The target was small ribosomal subunit protein eS17 from Heimdallarchaeum: MGNVRTSQIKKLAKQIVRDFHDQLNLDFQNNKHVVEQVCSPMTKHMRNRIAGYVTRIMRKFQDKTIQVLEEL

The starting nanobody, numbered sequentially along its chain, was: QVQLQESGGGLVQPGGSLRLSCAASGLIDRPLFMGWFRQAPGKEREFVAMIFRQVGFTDYADSVKGRFTISRDNGKNTVYLQMDSLKPEDTAVYYCAAKTLVGRTKGGIIFEKSWGQGTQVTVSS

Modelled complex:
Amino acid sequence: MGNVRTSQIKKLAKQIVRDFHDQLNLDFQNNKHVVEQVCSPMTKHMRNRIAGYVTRIMRKFQDKTIQVLEEL
Amino acid sequence: QVQLQESGGGLVQPGGSLRLSCAASGLIDRPLFMGWFRQAPGKEREFVAMIFRQVGFTDYADSVKGRFTISRDNGKNTVYLQMDSLKPEDTAVYYCAAKTLVGRTKGGIIFEKSWGQGTQVTVSS
Repeated sequence: MGNVRTSQIKKLAKQIVRDFHDQLNLDFQNNKHVVEQVCSPMTKHMRNRIAGYVTRIMRKFQDKTIQVLEEL
Repeated sequence: QVQLQESGGGLVQPGGSLRLSCAASGLIDRPLFMGWFRQAPGKEREFVAMIFRQVGFTDYADSVKGRFTISRDNGKNTVYLQMDSLKPEDTAVYYCAAKTLVGRTKGGIIFEKSWGQGTQVTVSS
């Protein structure tokens, strides 16, 4: 079974990282506030899911699993 | 100046359908977000649906999931709200909203949020 909703969340999170990486870091609370700024009036549940994935992407940059934005 | 124009409101019987349209003019590049809110008399304005036009991501209030569908027009700054299985509690003024990136500073992101003037949807026998 396809996971369309998760794919949509990943697509948006990747776009947010591409567009706003200069505002993002490894702190979930910081990234949650950035996602809220960008994605308001999104539901809080969905905002938190996107912020979680954004934070995961940022950690991949720190641990060098991803080194450049083009790998997203 | 960004201007939003809603259309498609009206009177419909319970179980009926309506399709709202929102056309944006005066936008310079790409709206980050377009969406719909509604306000019934004596109540606060509440979120209905949103779409991120570039990636097509959508989100819906629980009260309308499965009944309402937001969509976008390719090549235009226009979004639609298809409202099916309408109920009397859907009666409200429906407002289109748009959020556009207008600037960026070293410490922040600057958005402009714009609202339409509203279109009445009345669901009654």

All structures and binding outcomes here were computed, and none was measured in an experiment.

The bottom line on the first variant, Arg30→Lys + Thr105→Lys, was essentially unchanged predicted binding. In CDR1, Lys30 did not keep the arginine's salt bridge to target Asp19, while position 105 in CDR3 only grazed target Gln23 either way. That bridge looked dispensable, and the starting design remained the reference.

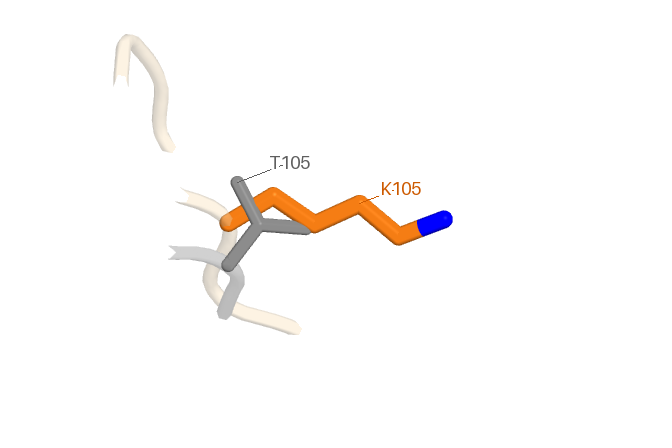
Thr105→Lys, with no target residue near enough to draw; close-ups show old side chains in gray, new ones in orange and target residues in blue. Only one of the repeated predictions is pictured each time, with dashes for its possible hydrogen bonds; the text counts only contacts that most of the models share.

As I read it, Gln54→Lys + Arg104→Lys + Gly107→Thr + Phe111→Leu made little difference to predicted binding. Lys104 preserved the arginine's contacts, including a salt bridge to target Asp22, and Thr107 stayed peripheral. Lys54 in CDR2 gained a bridge to target Asp19 and binder Leu101 reached target Phe20, but Leu111 lost target Val38. Gains and losses may have cancelled, and nothing was kept.

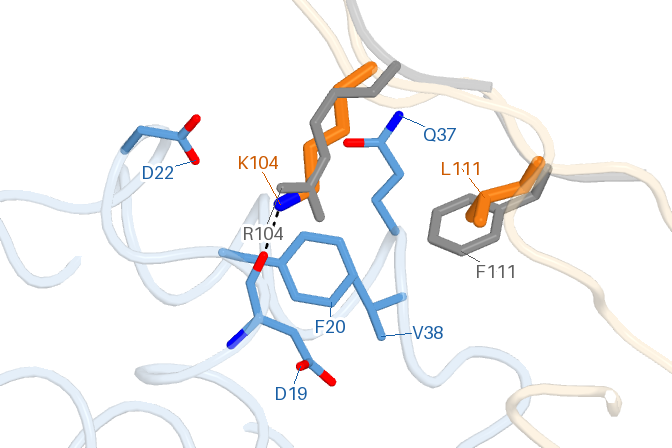
Arg104→Lys and Phe111→Leu with target Asp19, Phe20, Asp22, Gln37 and Val38.

With Phe57→Val + Lys99→Leu + Arg104→Gln + Ile109→Leu, the binder was predicted to fall far behind the reference. It could not be placed reliably on the target. Phe57 had lain against target Leu12, Met42, Met46 and their neighbours, and Lys99 in CDR3 had hydrogen-bonded to the backbone of target Gln37 and Ser40, which a leucine side chain cannot do. No single mutation could be blamed.

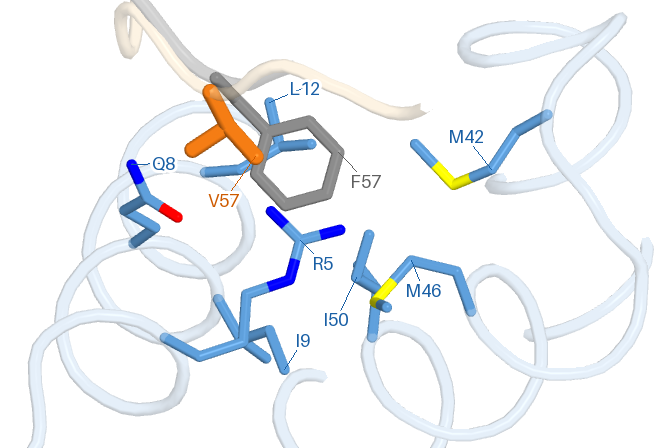
Phe57→Val overlaid on the reference pose, with target Arg5, Leu12, Met42 and Met46.

For Val55→Ala + Arg104→Lys + Gly108→Leu + Phe111→Trp, the upshot was poorer predicted binding. The docking became uncertain. Lys104 had been tolerated before, so I suspected the others: alanine offered less surface to target Leu12 and Gln15, while Leu108 and Trp111 added bulk near target Gln23 and Gln37, respectively.

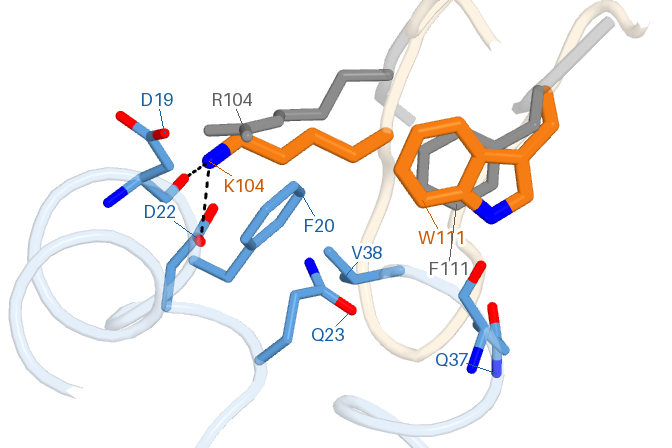
Arg104→Lys and Phe111→Trp with target Asp19, Phe20, Asp22, Gln37 and Val38.

To my eye, Phe33→Asn + Gln54→Lys was a gain for predicted binding. Phe33 in CDR1 had rested on target Pro41, whereas Asn33 hydrogen-bonded to the backbone of target Cys39 and Ser40. A small amide plausibly suited this exposed main chain where a helix gives way to a loop. Lys54 also made fuller contact with target Gln15, so the credit could not be divided. This variant became the reference.

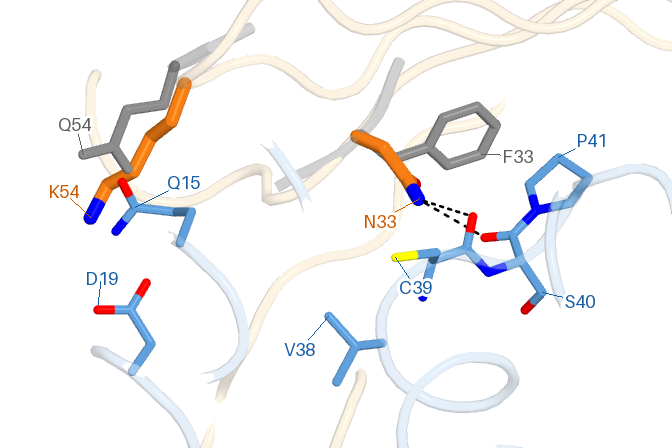
Phe33→Asn and Gln54→Lys with target Gln15, Asp19, Cys39, Ser40 and Pro41.

Carrying Phe52→Ile + Val55→Ser + Phe57→Leu + Asp59→Thr, the binder was expected to trail the reference badly. No dependable complex emerged. These CDR2 mutations altered three hydrophobic side chains around target Leu12 and removed the carboxylate that had paired with target Arg5 and hydrogen-bonded to Thr43, probably too much disruption for one loop.

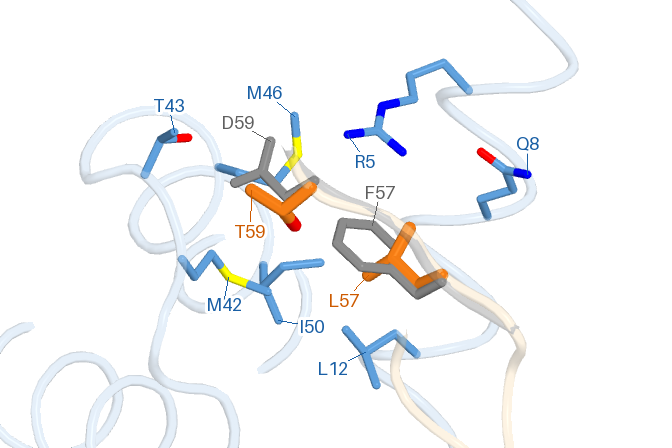
Phe57→Leu and Asp59→Thr overlaid on the reference pose, with target Arg5, Leu12, Thr43 and Met46.

The verdict on Arg53→Trp + Phe57→Val + Arg104→Gln + Ile109→Leu was improved predicted binding, and it became the reference. The contacts did not readily explain this. Trp53 had no steady partner, Val57 touched only target Gln8 and Leu12, Gln104 gave up the Asp22 bridge to lie against target Gln23, and Leu109 kept isoleucine's partners. Binder Phe52 and Asp59 gained target Met42, but Asn33 lost its hydrogen bonds.

Three of these mutations had appeared earlier with Lys99→Leu. That cast suspicion on the loss of Lys99, although positions 33, 53 and 54 also differed.

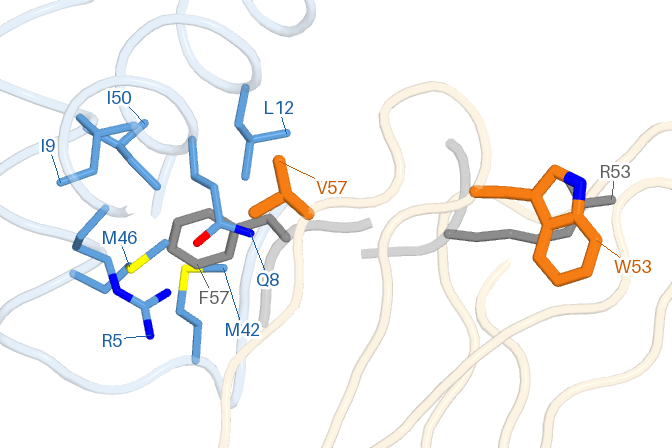
Phe57→Val and Arg53→Trp with target Arg5, Gln8, Leu12, Met42 and Met46.

I read Phe52→Met + Phe111→Leu as a gain in predicted binding. Met52 kept target Leu12, Cys39 and Met42 and recovered Val38, perhaps because a flexible chain fitted this hydrophobic patch better than a ring. Leu111 held only target Gln37, and binder Asn33 again bonded to the backbone of target Ser40. Both mutations passed into the new reference.

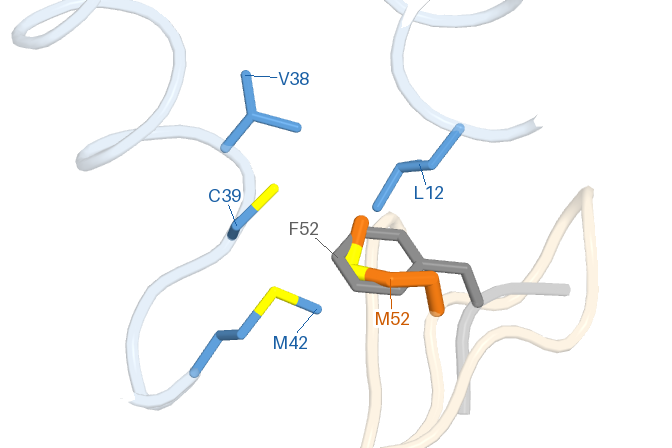
Phe52→Met with target Leu12, Val38, Cys39 and Met42.

With Leu32→Lys + Asn33→Lys + Asp59→Phe + Leu101→Ile in place, the binder was predicted to do far worse than the reference. Its position became unreliable. Phe59 could not reproduce the aspartate's hydrogen bonds to target Thr43, and two lysines brought charge beside uncharged target residues around Val38. Isoleucine also reshaped a contact with target Phe20.

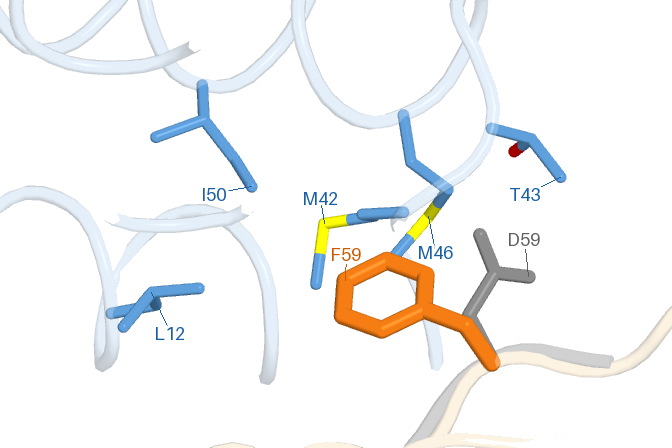
Asp59→Phe overlaid on the reference pose, with target Met42, Thr43 and Met46.

Leu109→Tyr + Leu111→Ser came down to much poorer predicted binding. The model settled on no convincing arrangement. These CDR3 leucines had covered target Phe20, Gln23 and Gln37, and enlarging one while making the other small and polar may have spoiled that fit.

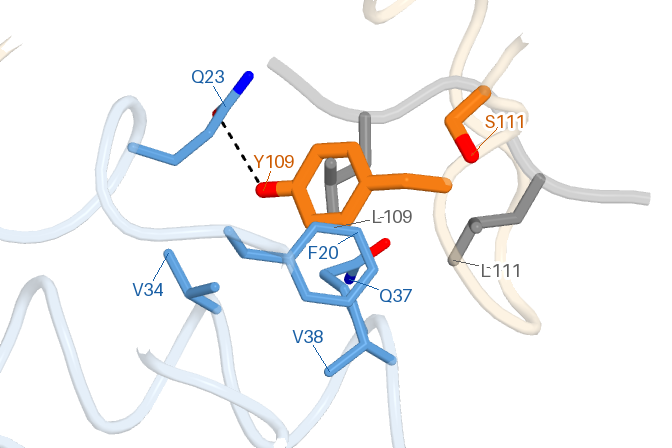
Leu109→Tyr and Leu111→Ser with target Phe20, Gln23, Gln37 and Val38.

By my reading, Val57→Ser + Leu109→Ser was a large loss for predicted binding. The binding mode was left unresolved. Valine had met target Leu12 and leucine target Phe20, so the serines probably stripped hydrophobic cover from two separate patches at once.

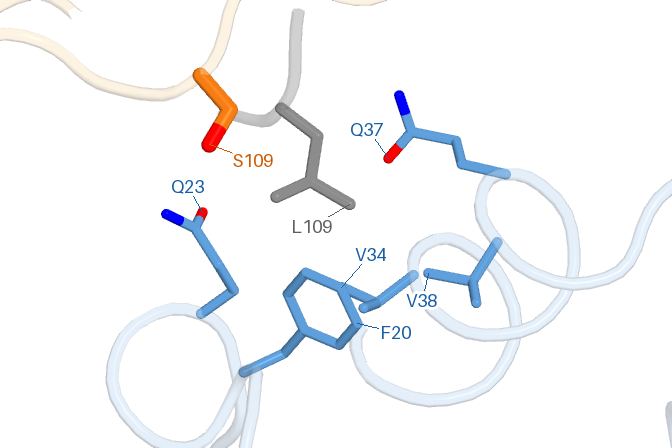
Leu109→Ser overlaid on the reference pose, with target Phe20 and Gln23.

Given Met50→Leu + Lys99→His, the binder was expected to lag far behind the reference. No trustworthy placement was found. Branched leucine may have fitted target Pro41 and Met42 less well than methionine, and histidine probably lacked lysine's reach to the backbone of target Gln37 and Ser40.

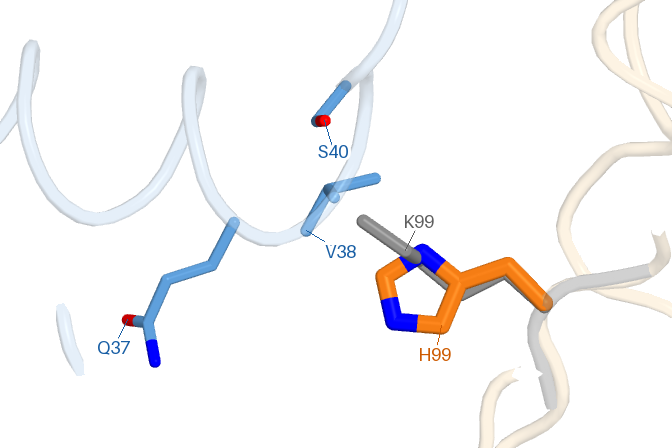
Lys99→His overlaid on the reference pose, with target Gln37, Val38 and Ser40.

The net result of Met50→Phe + Val55→Tyr was much weaker predicted binding. Phe50 retained target Pro41 and Met42, and Tyr55 added target Ile16 and a hydrogen bond to Asp19 but lost Lys11. Meanwhile binder Met52, Lys54 and Val57 each lost a contact, suggesting that the larger rings unseated their CDR2 neighbours.

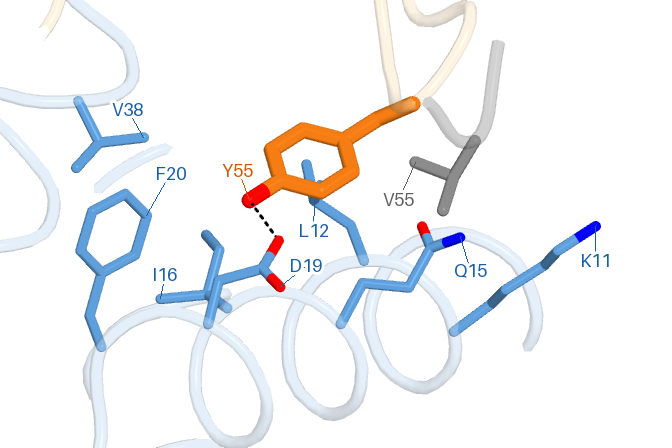
Val55→Tyr with target Lys11, Leu12, Gln15, Ile16 and Asp19.

As I saw it, Lys99→Met + Leu109→Tyr was a heavy loss for predicted binding. Methionine, long but lacking the amino group, made no steady contact in place of lysine's hydrogen bonds. Tyr109 added a bond to the backbone of target Phe20, yet the binder shifted and its Met52 left target Val38. This fitted an anchoring role for Lys99, though Tyr109 may have contributed.

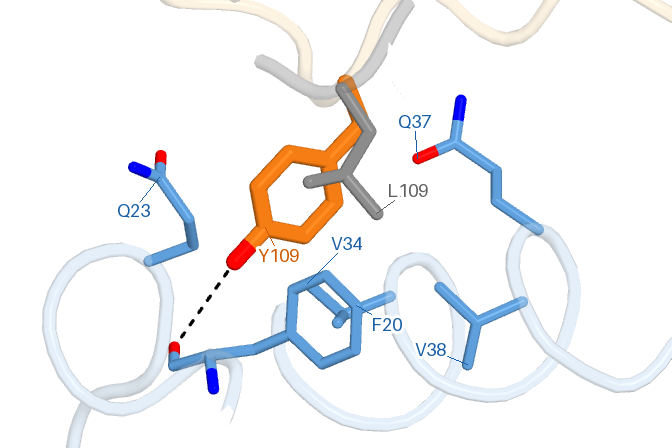
Leu109→Tyr with target Phe20, Gln23 and Val34.

With Leu32→Lys + Asp59→Ser included, the binder was predicted to fall well short of the reference. Its orientation was uncertain. Serine may have been too short to maintain the bonds to target Thr43. However, Lys32 again put charge near target Phe20 and Val38, which leucine had only brushed, so either could have been responsible.

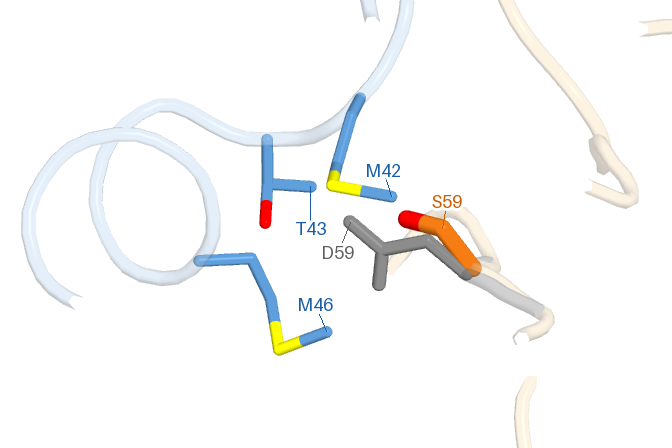
Asp59→Ser overlaid on the reference pose, with target Met42, Thr43 and Met46.

The bottom line on Asn33→Ala + Thr58→Asp + Leu101→Arg + Thr105→Lys was far poorer predicted binding. No credible docking remained. Alanine removed the amide that had bonded to the backbone of target Val38 and Ser40, and arginine replaced a hydrophobic partner of target Phe20. Thr58 had been marginal, and Lys105 had been tolerated in the first variant.

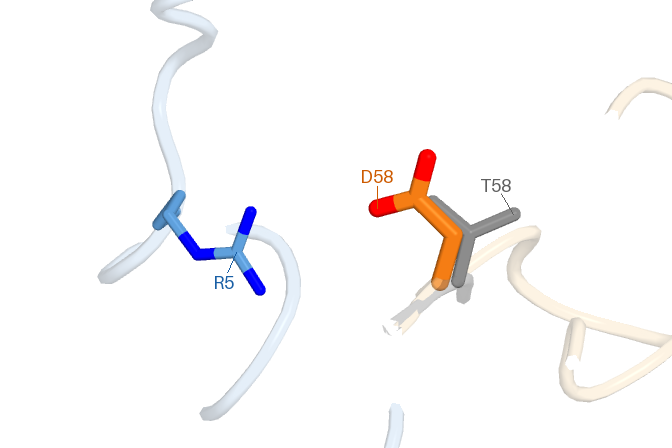
Thr58→Asp with target Arg5.

In my view, Asn33→Asp + Lys54→Ile + Thr105→Val + Leu111→Phe was a major loss for predicted binding. The complex was poorly defined. Aspartate cannot donate hydrogen bonds to backbone carbonyls as asparagine can, and Ile54 forfeited the salt bridge Lys54 now made with target Asp19. Val105 could in principle keep its backbone bond to target Gln23, and Phe111 merely restored the starting residue.

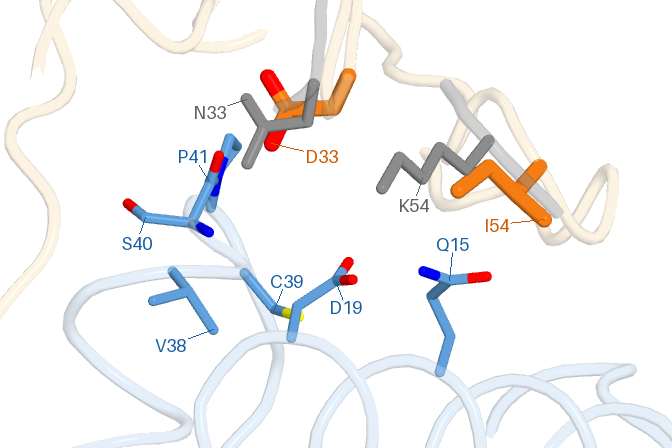
Lys54→Ile and Asn33→Asp with target Gln15, Asp19, Val38 and Ser40.

Bearing Asn33→Ser + Met50→Lys + Lys54→Ser + Leu109→Ile, the binder was expected to underperform the reference by a wide margin. It found no well-defined position. Lys50 put charge where methionine had met target Pro41 and Met42, and the serines shortened two polar contacts. Ile109, the starting residue, seemed the least likely cause.

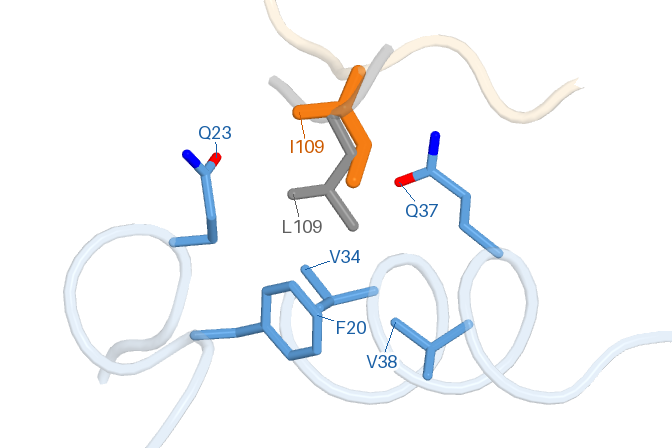
Leu109→Ile overlaid on the reference pose, with target Phe20 and Gln23.

The best design overall carried Phe33→Asn + Phe52→Met + Arg53→Trp + Gln54→Lys + Phe57→Val + Arg104→Gln + Ile109→Leu + Phe111→Leu. It was predicted to bind far better than the start, with a confidently modelled interface, and its sequence was: QVQLQESGGGLVQPGGSLRLSCAASGLIDRPLNMGWFRQAPGKEREFVAMIMWKVGVTDYADSVKGRFTISRDNGKNTVYLQMDSLKPEDTAVYYCAAKTLVGQTKGGLILEKSWGQGTQVTVSS

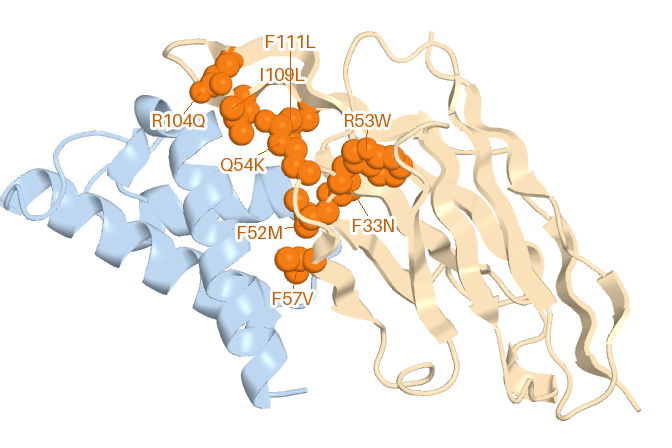
The final complex, with the target pale blue, the binder pale orange and side chains that differ from the start as orange spheres.

Since mutations always came in groups, the preferences at each position were inferences. The predictions favored moderately sized hydrophobic side chains in CDR2: Met50, with framework Phe37 and Phe47, at target Pro41, and Met52, Val55 and Val57 around target Leu12. In CDR3 they favored Leu101, Gln104 and Leu109 over target Phe20 and Gln23, with Leu111 against Gln37.

They also favored polar anchors of the right length: binder Asn33 and Lys99 for the target backbone from Gln37 to Ser40, Asp59 for target Thr43, and Lys54 near target Asp19. The original salt bridges from binder Arg30 and Arg104 appeared expendable. The changes to avoid, on these predictions, were replacing Lys99 or Asp59, exchanging Asn33 for other small or charged residues, putting charge or serine against the hydrophobic patches, and crowding positions 50 and 55 with rings.